Side-chain changes in a nanobody against a cysteine protease inhibitor

The target was a eukaryotic cysteine protease inhibitor, and the binder was a nanobody (VHH) of 121 residues, numbered sequentially along its chain. All structures and binding effects described here were model predictions, and experiments might show something different.

Target sequence: MSRPGGLGNARPADDEVNLLVAGVKADLENKAGRTFADLKPVSYATQVVAGINYFVKIAVAEGEYIHARIYRDLQRNVSVHSVQTGKSETDELEYF

Starting nanobody: QVQLVESGGGLVQAGGSLRLSCAASGFTGRIIAAWWYRQAPGKEREWVAAIYVKEGVTWYADSVKGRFTISRDNAKNTVYLQMNSLKPEDTAVYYCNVEAIVSPTKKKDYWGQGTQVTVSA

Here is the predicted structure of the unmutated complex.
Amino acid sequence: MSRPGGLGNARPADDEVNLLVAGVKADLENKAGRTFADLKPVSYATQVVAGINYFVKIAVAEGEYIHARIYRDLQRNVSVHSVQTGKSETDELEYF
Amino acid sequence: QVQLVESGGGLVQAGGSLRLSCAASGFTGRIIAAWWYRQAPGKEREWVAAIYVKEGVTWYADSVKGRFTISRDNAKNTVYLQMNSLKPEDTAVYYCNVEAIVSPTKKKDYWGQGTQVTVSA
């Protein structure tokens, strides 16, 4: 079942999303307005555009999560579009 | 050593078809995305098609949409470009480019050497 906005089903974090998130740590911190000692992706969903939008749940501390929207274009450029802070373990990944 | 080898190029009349292959050898990683590019004499290399393996989605340049199809054989670590209804302006050297995860902490980008496609009027 597709989510509103054409977002795919969530799946567990894997090597691909781990590498993606690691590569944009500074951008994530800038958008979130704080630094993170560690970033552990938990799950993600994708949206097919002219490239891929990744919506990633990331554990950033004990019991603390963010959702990040990360875009990878067809030229393999990666950018952080936006970050939602204050998320819980059980908040669903949604389009934003 | 990882090698990408393109094949299937050649001379074909306009309206004809060719199927390009890009095979990885010496490769133990997991392909996550692949691209075909082309470069005509005196022109810059241009993107033609892309496939993102996990999502199974494909993208095409407007100039080839509806005529070209990119695909992948998961079992053989091979990427294909089916080129139908070929036109003289499709004449170029075609390159495959593959992004792969080679360890849990490393991904690599590989390019083939290119294969010539010549479409006669």

The site on the target included Asp15, Glu16 and Leu19 in a helix, and Tyr44, Thr46, Val48, Ile52, Arg72 and Arg76 in strands. Loops contributed Met1, Arg11, Asp14, Val49, Ala50, Gly51, Leu74 and Gln75. Each candidate was made from the working design, the best one so far, and compared with it.

The first candidate carried p.Tyr52Lys in CDR2, where the binder's tyrosine rested against target Ile52. It was strongly disfavored by the calculation and was dropped. The complex could not be modelled reliably, so the lysine's contacts were unknown. A flexible, charged chain was probably a poor substitute for an aromatic ring beside a hydrophobic residue.

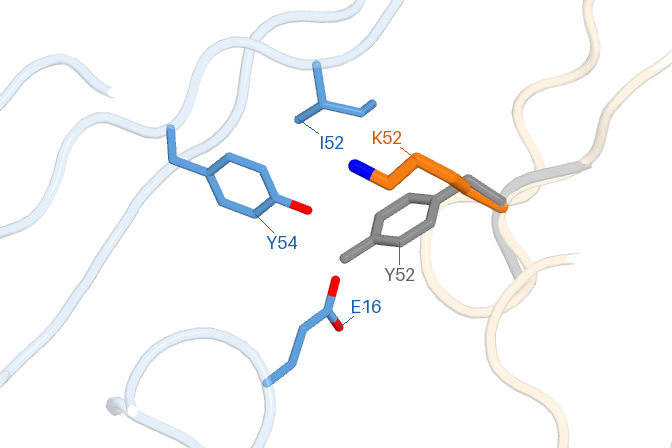
The change p.Tyr52Lys overlaid on the working design's pose near target Glu16, Ile52 and Tyr54, with the old side chain in gray, the new one in orange and target residues in blue. These views use one predicted model apiece and draw its polar contacts as dashes; a bond that most other predictions lack is treated as absent in the text.

Next, p.Ile32Lys in CDR1 was combined with p.Ile101Lys in CDR3. Binder Ile32 lay against target Glu16, and binder Ile101 against Asp15, Glu16 and Leu19. Predicted affinity decreased sharply, and the pair was discarded. No dependable binding arrangement emerged. Although lysines might seem to complement this acidic helix, the close fit of one or both isoleucines may have mattered more than charge.

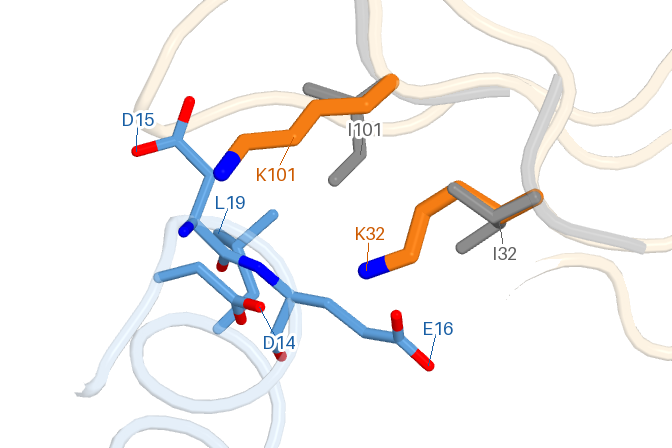
The changes p.Ile32Lys and p.Ile101Lys overlaid on the working design's pose, with target Asp14, Asp15, Glu16 and Leu19.

In CDR2, p.Val57Met replaced a valine that contacted target Val48. The calculation disfavored it, and the valine stayed. The model could not place this candidate with confidence. Methionine is also hydrophobic, so its extra length was the more likely problem.

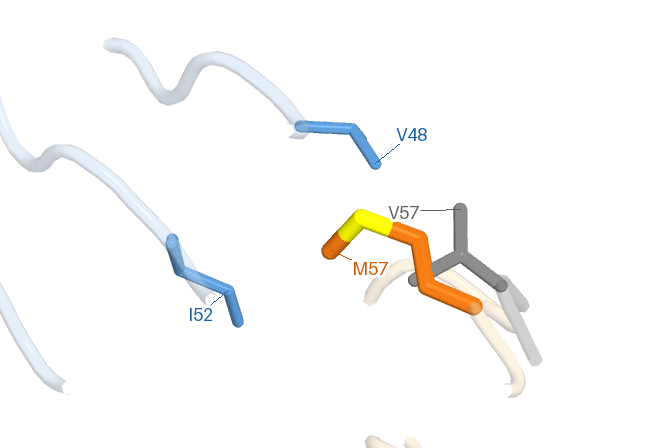
The change p.Val57Met with target Val48 and Ile52.

At the same position beside target Val48, p.Val57Ile kept the valine's branching and added one carbon. Predicted affinity decreased, so it was set aside. The pose was again uncertain. That so modest an enlargement was unwelcome suggested little spare room.

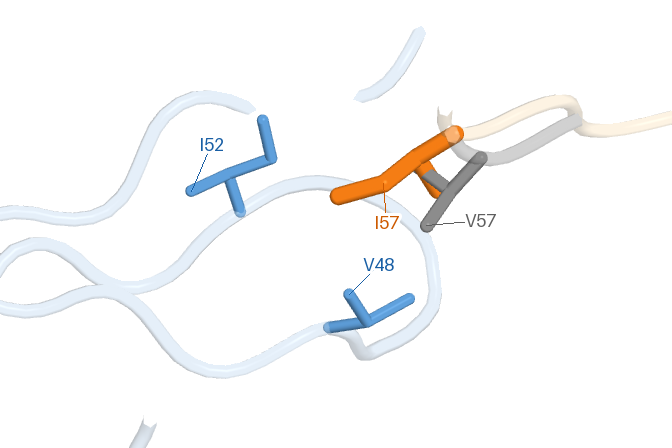
The change p.Val57Ile with target Val48 and Ile52.

The following candidate joined p.Tyr52Phe with p.Asn97Ala in CDR3. The binder's tyrosine touched target Ile52, and its asparagine made a hydrogen bond to target Arg76. This pair was favored by the calculation and became the working design. Phe52 kept the contact with target Ile52 and also lay against Arg72, while Ala97 only grazed Arg76. Elsewhere, binder Lys54 lost its packing against target Arg11, binder Glu55 lost its salt bridge to that arginine, and binder Lys107 was no longer close to the like charge of target Arg72. Removing the hydroxyl may have let the ring settle better, but neither change was tested alone.

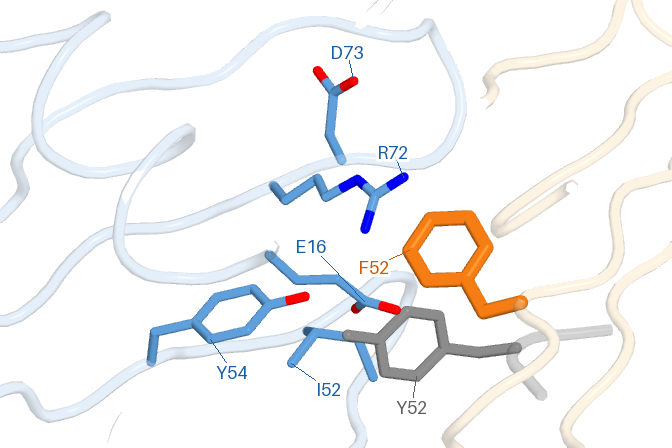
The change p.Tyr52Phe with target Glu16, Ile52, Tyr54, Arg72 and Asp73.

The charge reversal p.Lys106Glu altered a CDR3 residue that just brushed target Leu19. Predicted affinity was essentially unchanged, and the lysine was retained. The glutamate made the same faint contact, which suggested that charge mattered little at this edge of the interface.

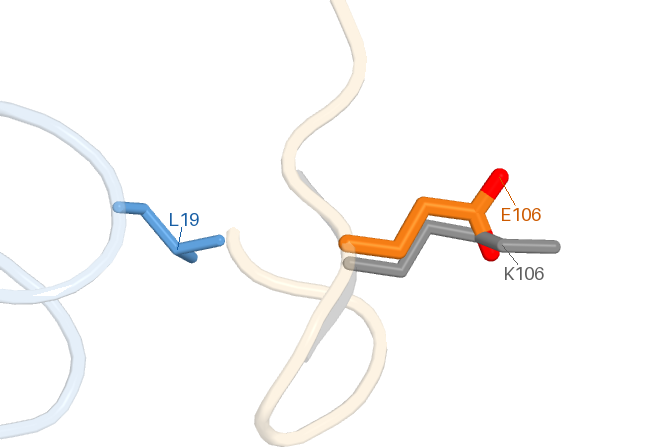
The change p.Lys106Glu with target Leu19.

Another candidate combined p.Val57Leu with p.Glu99Tyr in CDR3. Binder Val57 sat against target Val48, and binder Glu99 formed a salt bridge with target Arg72. The calculation heavily disfavored the combination, which was not kept. It yielded no trustworthy model of the complex. Crowding at position 57 and loss of the charge pair were both plausible causes and could not be separated.

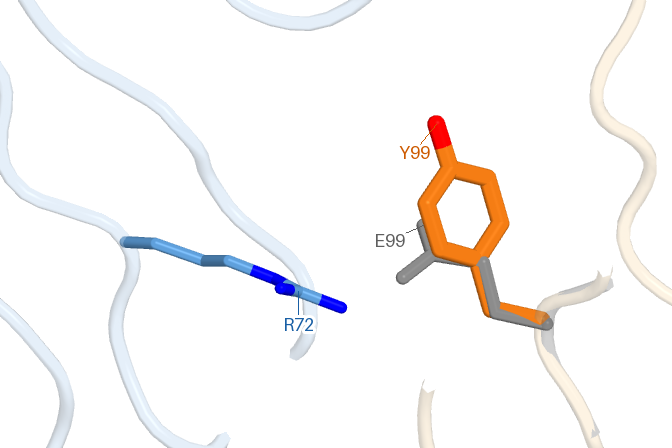
The change p.Glu99Tyr overlaid on the working design's pose, with target Arg72.

With p.Val57Ala, the binder side chain facing target Val48 was cut back to a methyl group. Predicted affinity increased, and the alanine entered the working design. It still reached Val48, and binder Glu55 gained packing against target Thr46. Taken with the larger replacements, this suggested that a small residue let CDR2 sit more comfortably against the target's strand.

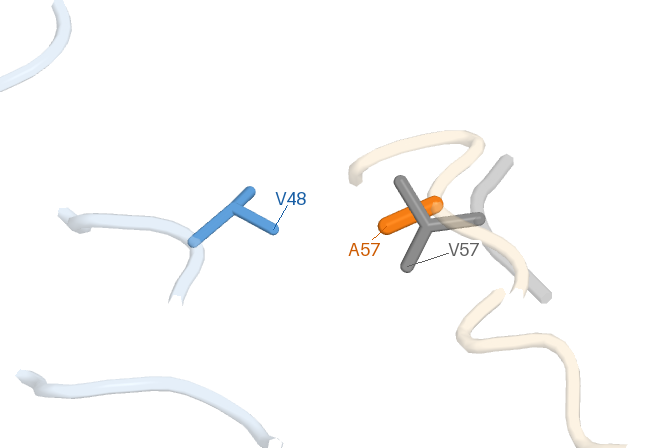
The change p.Val57Ala with target Val48.

Then p.Ala34Leu in CDR1 was paired with p.Ala97Asn, a return to the starting residue. Binder Ala34 had no persistent contact with the target, and Ala97 only skimmed target Arg76. The calculation favored this candidate, and both changes were carried forward. Asn97 recovered its hydrogen bond to Arg76, while Leu34 made no lasting target contact. Binder Tyr37 gained a hydrogen bond to Arg76, and binder Lys54 a salt bridge to target Glu16. Binder Trp35 exchanged its hydrogen bond to the backbone of target Leu74 for packing against that residue, and binder Arg30 lost a salt bridge to target Asp15. Better polar pairing around Arg76 may have helped, as may an indirect effect of the leucine on the binder's shape, but their shares were unknown.

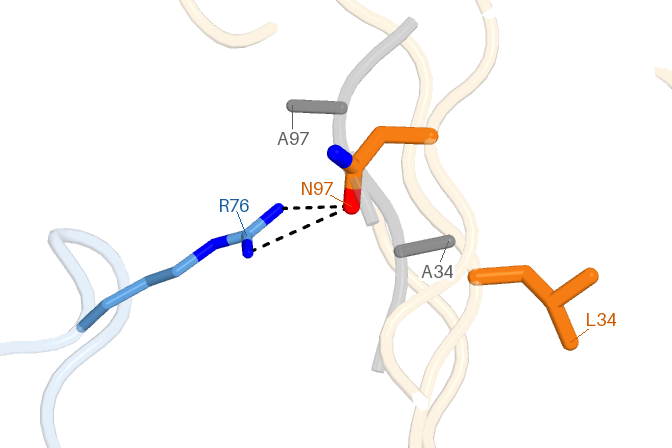
The changes p.Ala97Asn and p.Ala34Leu with target Arg76.

The changes p.Phe52Val and p.Lys106Pro were made together. The binder's phenylalanine lay against target Ile52 and Arg72, whereas its lysine had only a glancing contact with target Leu19. A large decrease in predicted affinity followed, and the working design stood. The binding geometry was unresolved. Valine may have been too small to replace the ring, or proline may have distorted the CDR3 backbone.

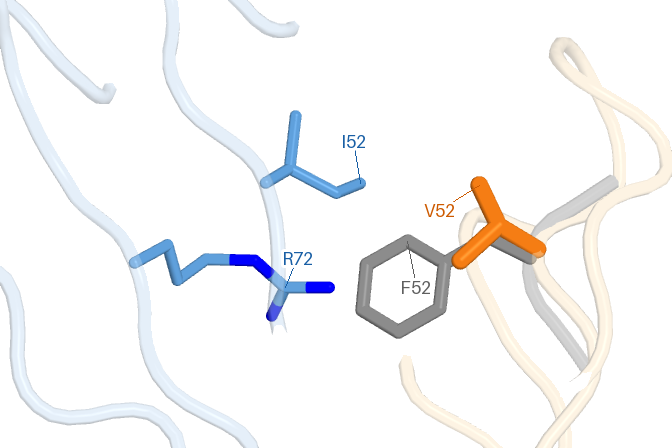
The change p.Phe52Val with target Ile52 and Arg72.

In CDR3, p.Pro104Arg replaced a proline that lightly touched target Asp15 and Leu19. The calculation showed no clear preference, so the proline remained. The arginine touched the same residues just as lightly and formed no salt bridge with Asp15. Placing an opposite charge nearby was apparently not enough.

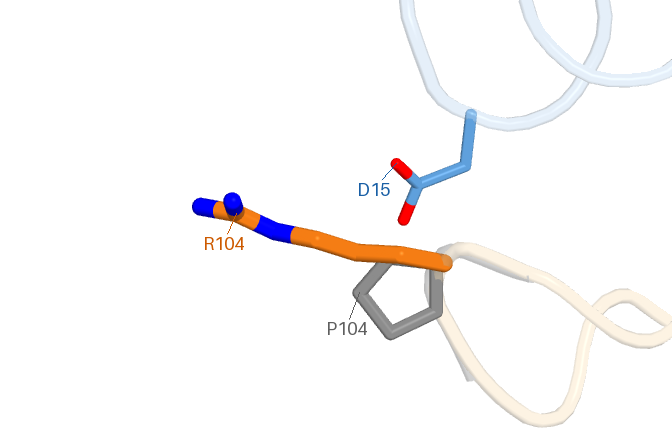
The change p.Pro104Arg with target Asp15.

The next change was p.Glu99Arg, at a binder glutamate that by then formed salt bridges with both target Arg72 and Arg76. It was strongly disfavored by the calculation and was abandoned. No reliable pose was obtained. The likely reason was that attraction to these arginines had been replaced by repulsion, with added bulk as well.

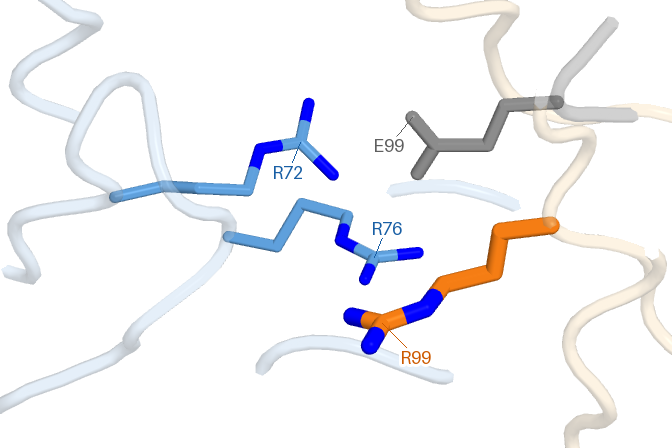
The change p.Glu99Arg with target Arg72 and Arg76.

In CDR1, p.Trp35Gln exchanged a tryptophan that lay against target Leu74 and Arg76 for a smaller polar residue. Predicted affinity decreased greatly, and the tryptophan was kept. The glutamine no longer reached Leu74 and scarcely met Arg76. Binder Glu99 gained packing against Arg76, but binder Trp59 lost its contacts with target Gly51 and Ile52. The broad indole ring probably both covered this part of the target and helped seat the neighboring CDR2.

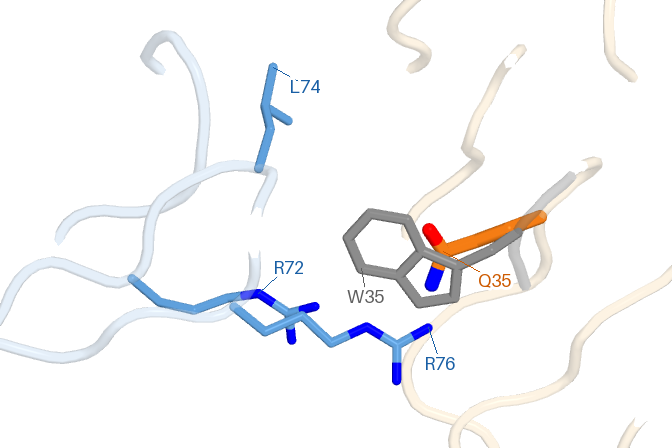
The change p.Trp35Gln with target Arg72, Leu74 and Arg76.

A further candidate carried p.Ala57Leu together with p.Asp109Glu in CDR3. The binder's alanine contacted target Val48, and its aspartate formed a salt bridge with target Arg76. The pair was markedly disfavored by the calculation and went no further. The model gave no credible placement. Leucine fitted the pattern of poorly tolerated bulk at position 57, but the longer acid could also have upset the salt bridge.

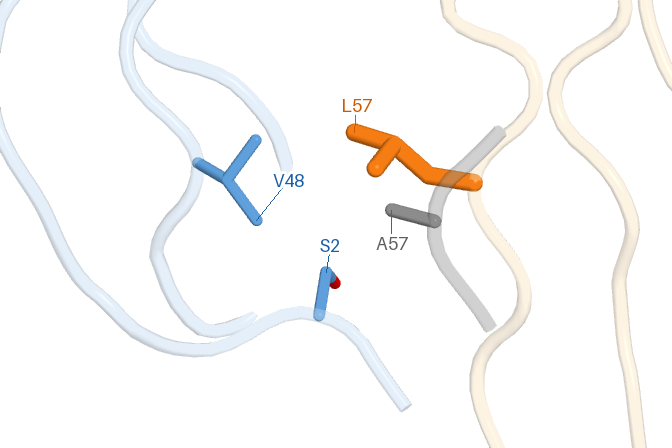
The change p.Ala57Leu with target Ser2 and Val48.

On its own, p.Asp109Arg reversed the charge of that binder aspartate paired with target Arg76. Predicted affinity decreased steeply, so the aspartate stayed. The new arginine lay against Arg76, putting like charges side by side, and binder Ile32 lost its contact with target Glu16. Trading a salt bridge for repulsion was the probable cause, and the packing evidently did not compensate.

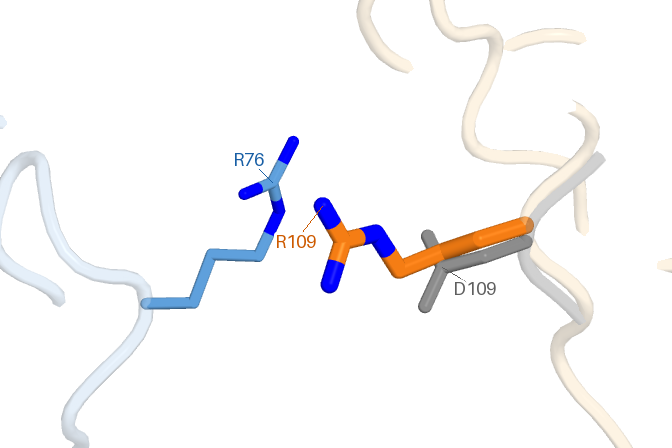
The change p.Asp109Arg with target Arg76.

The CDR3 change p.Thr105Val swapped a hydroxyl for a methyl group on a residue at the fringe of target Leu19. It left predicted affinity about the same and was not adopted. The valine's contact was equally marginal, probably too slight for the added hydrophobicity to count.

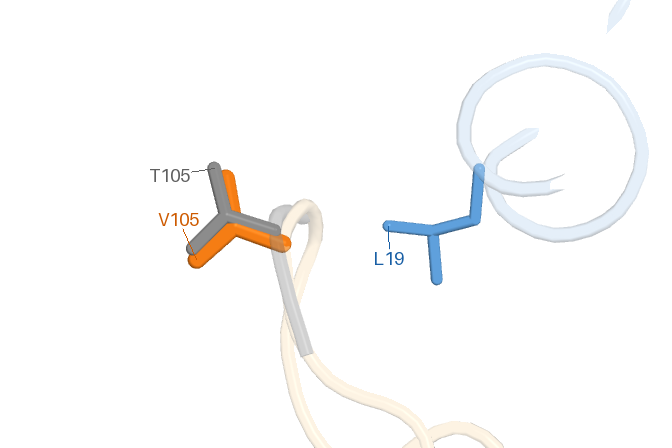
The change p.Thr105Val with target Leu19.

In CDR2, p.Trp59Tyr replaced a tryptophan that lay against target Val48, Gly51, Ile52 and Leu74 and made a hydrogen bond to the backbone of Val49. The tyrosine was favored by the calculation and joined the working design. It made hydrogen bonds to the backbones of both Val49 and Gly51 and rested against Ala50, Gly51 and Leu74, giving up Val48 and Ile52. Binder Pro104 also gained firmer contact with target Asp15. A tyrosine hydroxyl can both donate and accept hydrogen bonds, which may have suited the exposed backbone of this target loop better than the indole did.

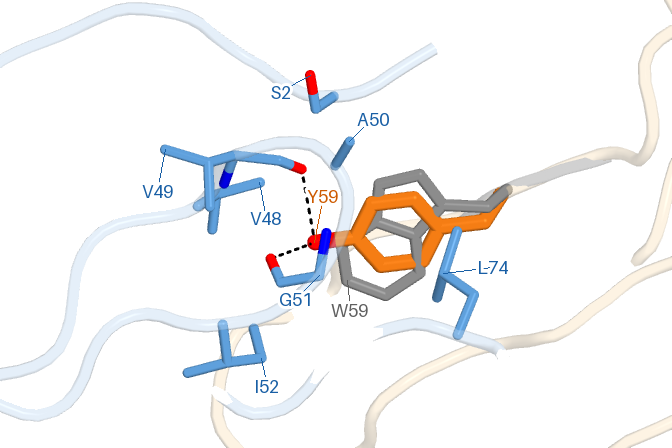
The change p.Trp59Tyr with target Val48, Val49, Ala50, Gly51, Ile52 and Leu74.

The change p.Ile101Val shortened a binder side chain that at this stage contacted target Asp15 and Glu16. The calculation was indifferent to it, and the isoleucine remained. The valine touched both acids as well as target Leu19, and binder Glu99 gained packing against target Arg76. These added contacts brought no evident benefit, and either branched hydrophobic residue seemed adequate against the helix.

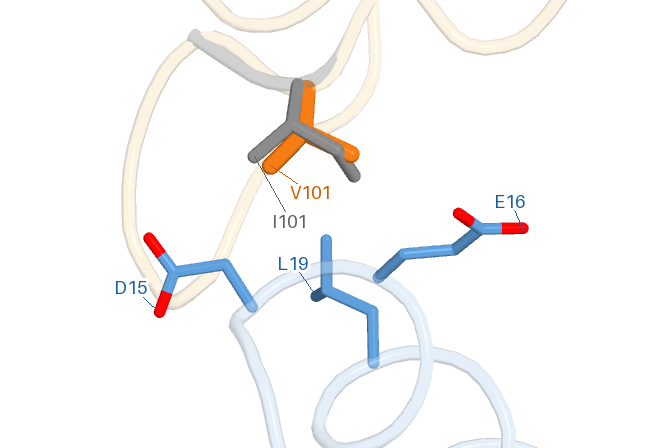
The change p.Ile101Val with target Asp15, Glu16 and Leu19.

The change p.Lys106Glu was then revisited in the current working design, where the lysine still only brushed target Leu19. Once more, predicted affinity hardly moved, and the change was left out. The glutamate stayed at the margin of Leu19, consistent with a position insensitive to charge.

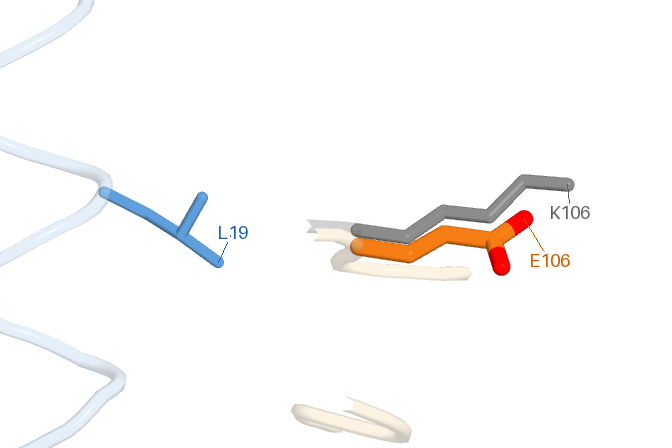
The change p.Lys106Glu with target Leu19.

The best design overall was the working design reached with p.Trp59Tyr. It differed from the start by p.Ala34Leu, p.Tyr52Phe, p.Val57Ala and p.Trp59Tyr, with Asn97 restored. The calculation favored it by a wide margin over the starting nanobody and modelled its interface with confidence.

Final nanobody: QVQLVESGGGLVQAGGSLRLSCAASGFTGRIIALWWYRQAPGKEREWVAAIFVKEGATYYADSVKGRFTISRDNAKNTVYLQMNSLKPEDTAVYYCNVEAIVSPTKKKDYWGQGTQVTVSA

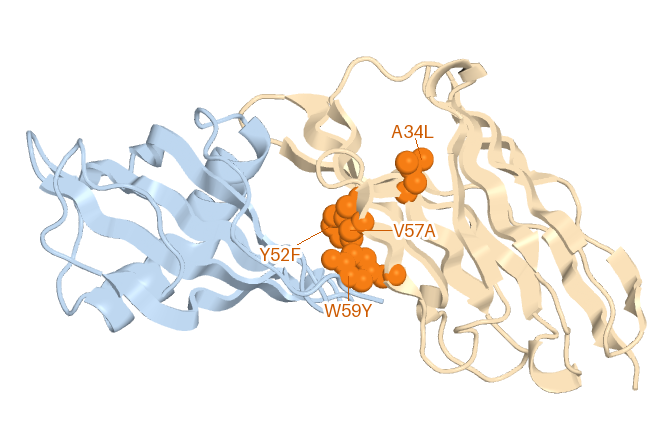
The whole final complex, with the target in pale blue, the binder in pale orange and the side chains that differ from the start as orange spheres.

Overall, the predictions favored a binder that met target Arg72 and Arg76 with acidic and polar groups. Binder Glu99 formed salt bridges with both, Asp109 formed one with Arg76, and Tyr37 and Asn97 made hydrogen bonds to Arg76. Around the target's hydrophobic residues, they favored aromatic side chains: binder Trp35 and framework Trp47 against Leu74, Phe52 against target Ile52 and Arg72, and Tyr59 bonded to the loop backbone at Val49 and Gly51. Facing target Val48, binder position 57 did best with a small alanine.

The target's helix was met by branched hydrophobic residues, binder Ile32 and either isoleucine or valine at position 101. Binder Lys54 paired with target Asp14 and Glu16, and binder Glu55 made a hydrogen bond to target Thr46, although neither was varied. Binder positions 104 to 106 offered no predicted gain from the single changes tried.

The predictions argued against arginine at binder position 99 or 109, lysine at 52, glutamine in place of Trp35, side chains larger than valine at 57, and lysines at 32 and 101 together.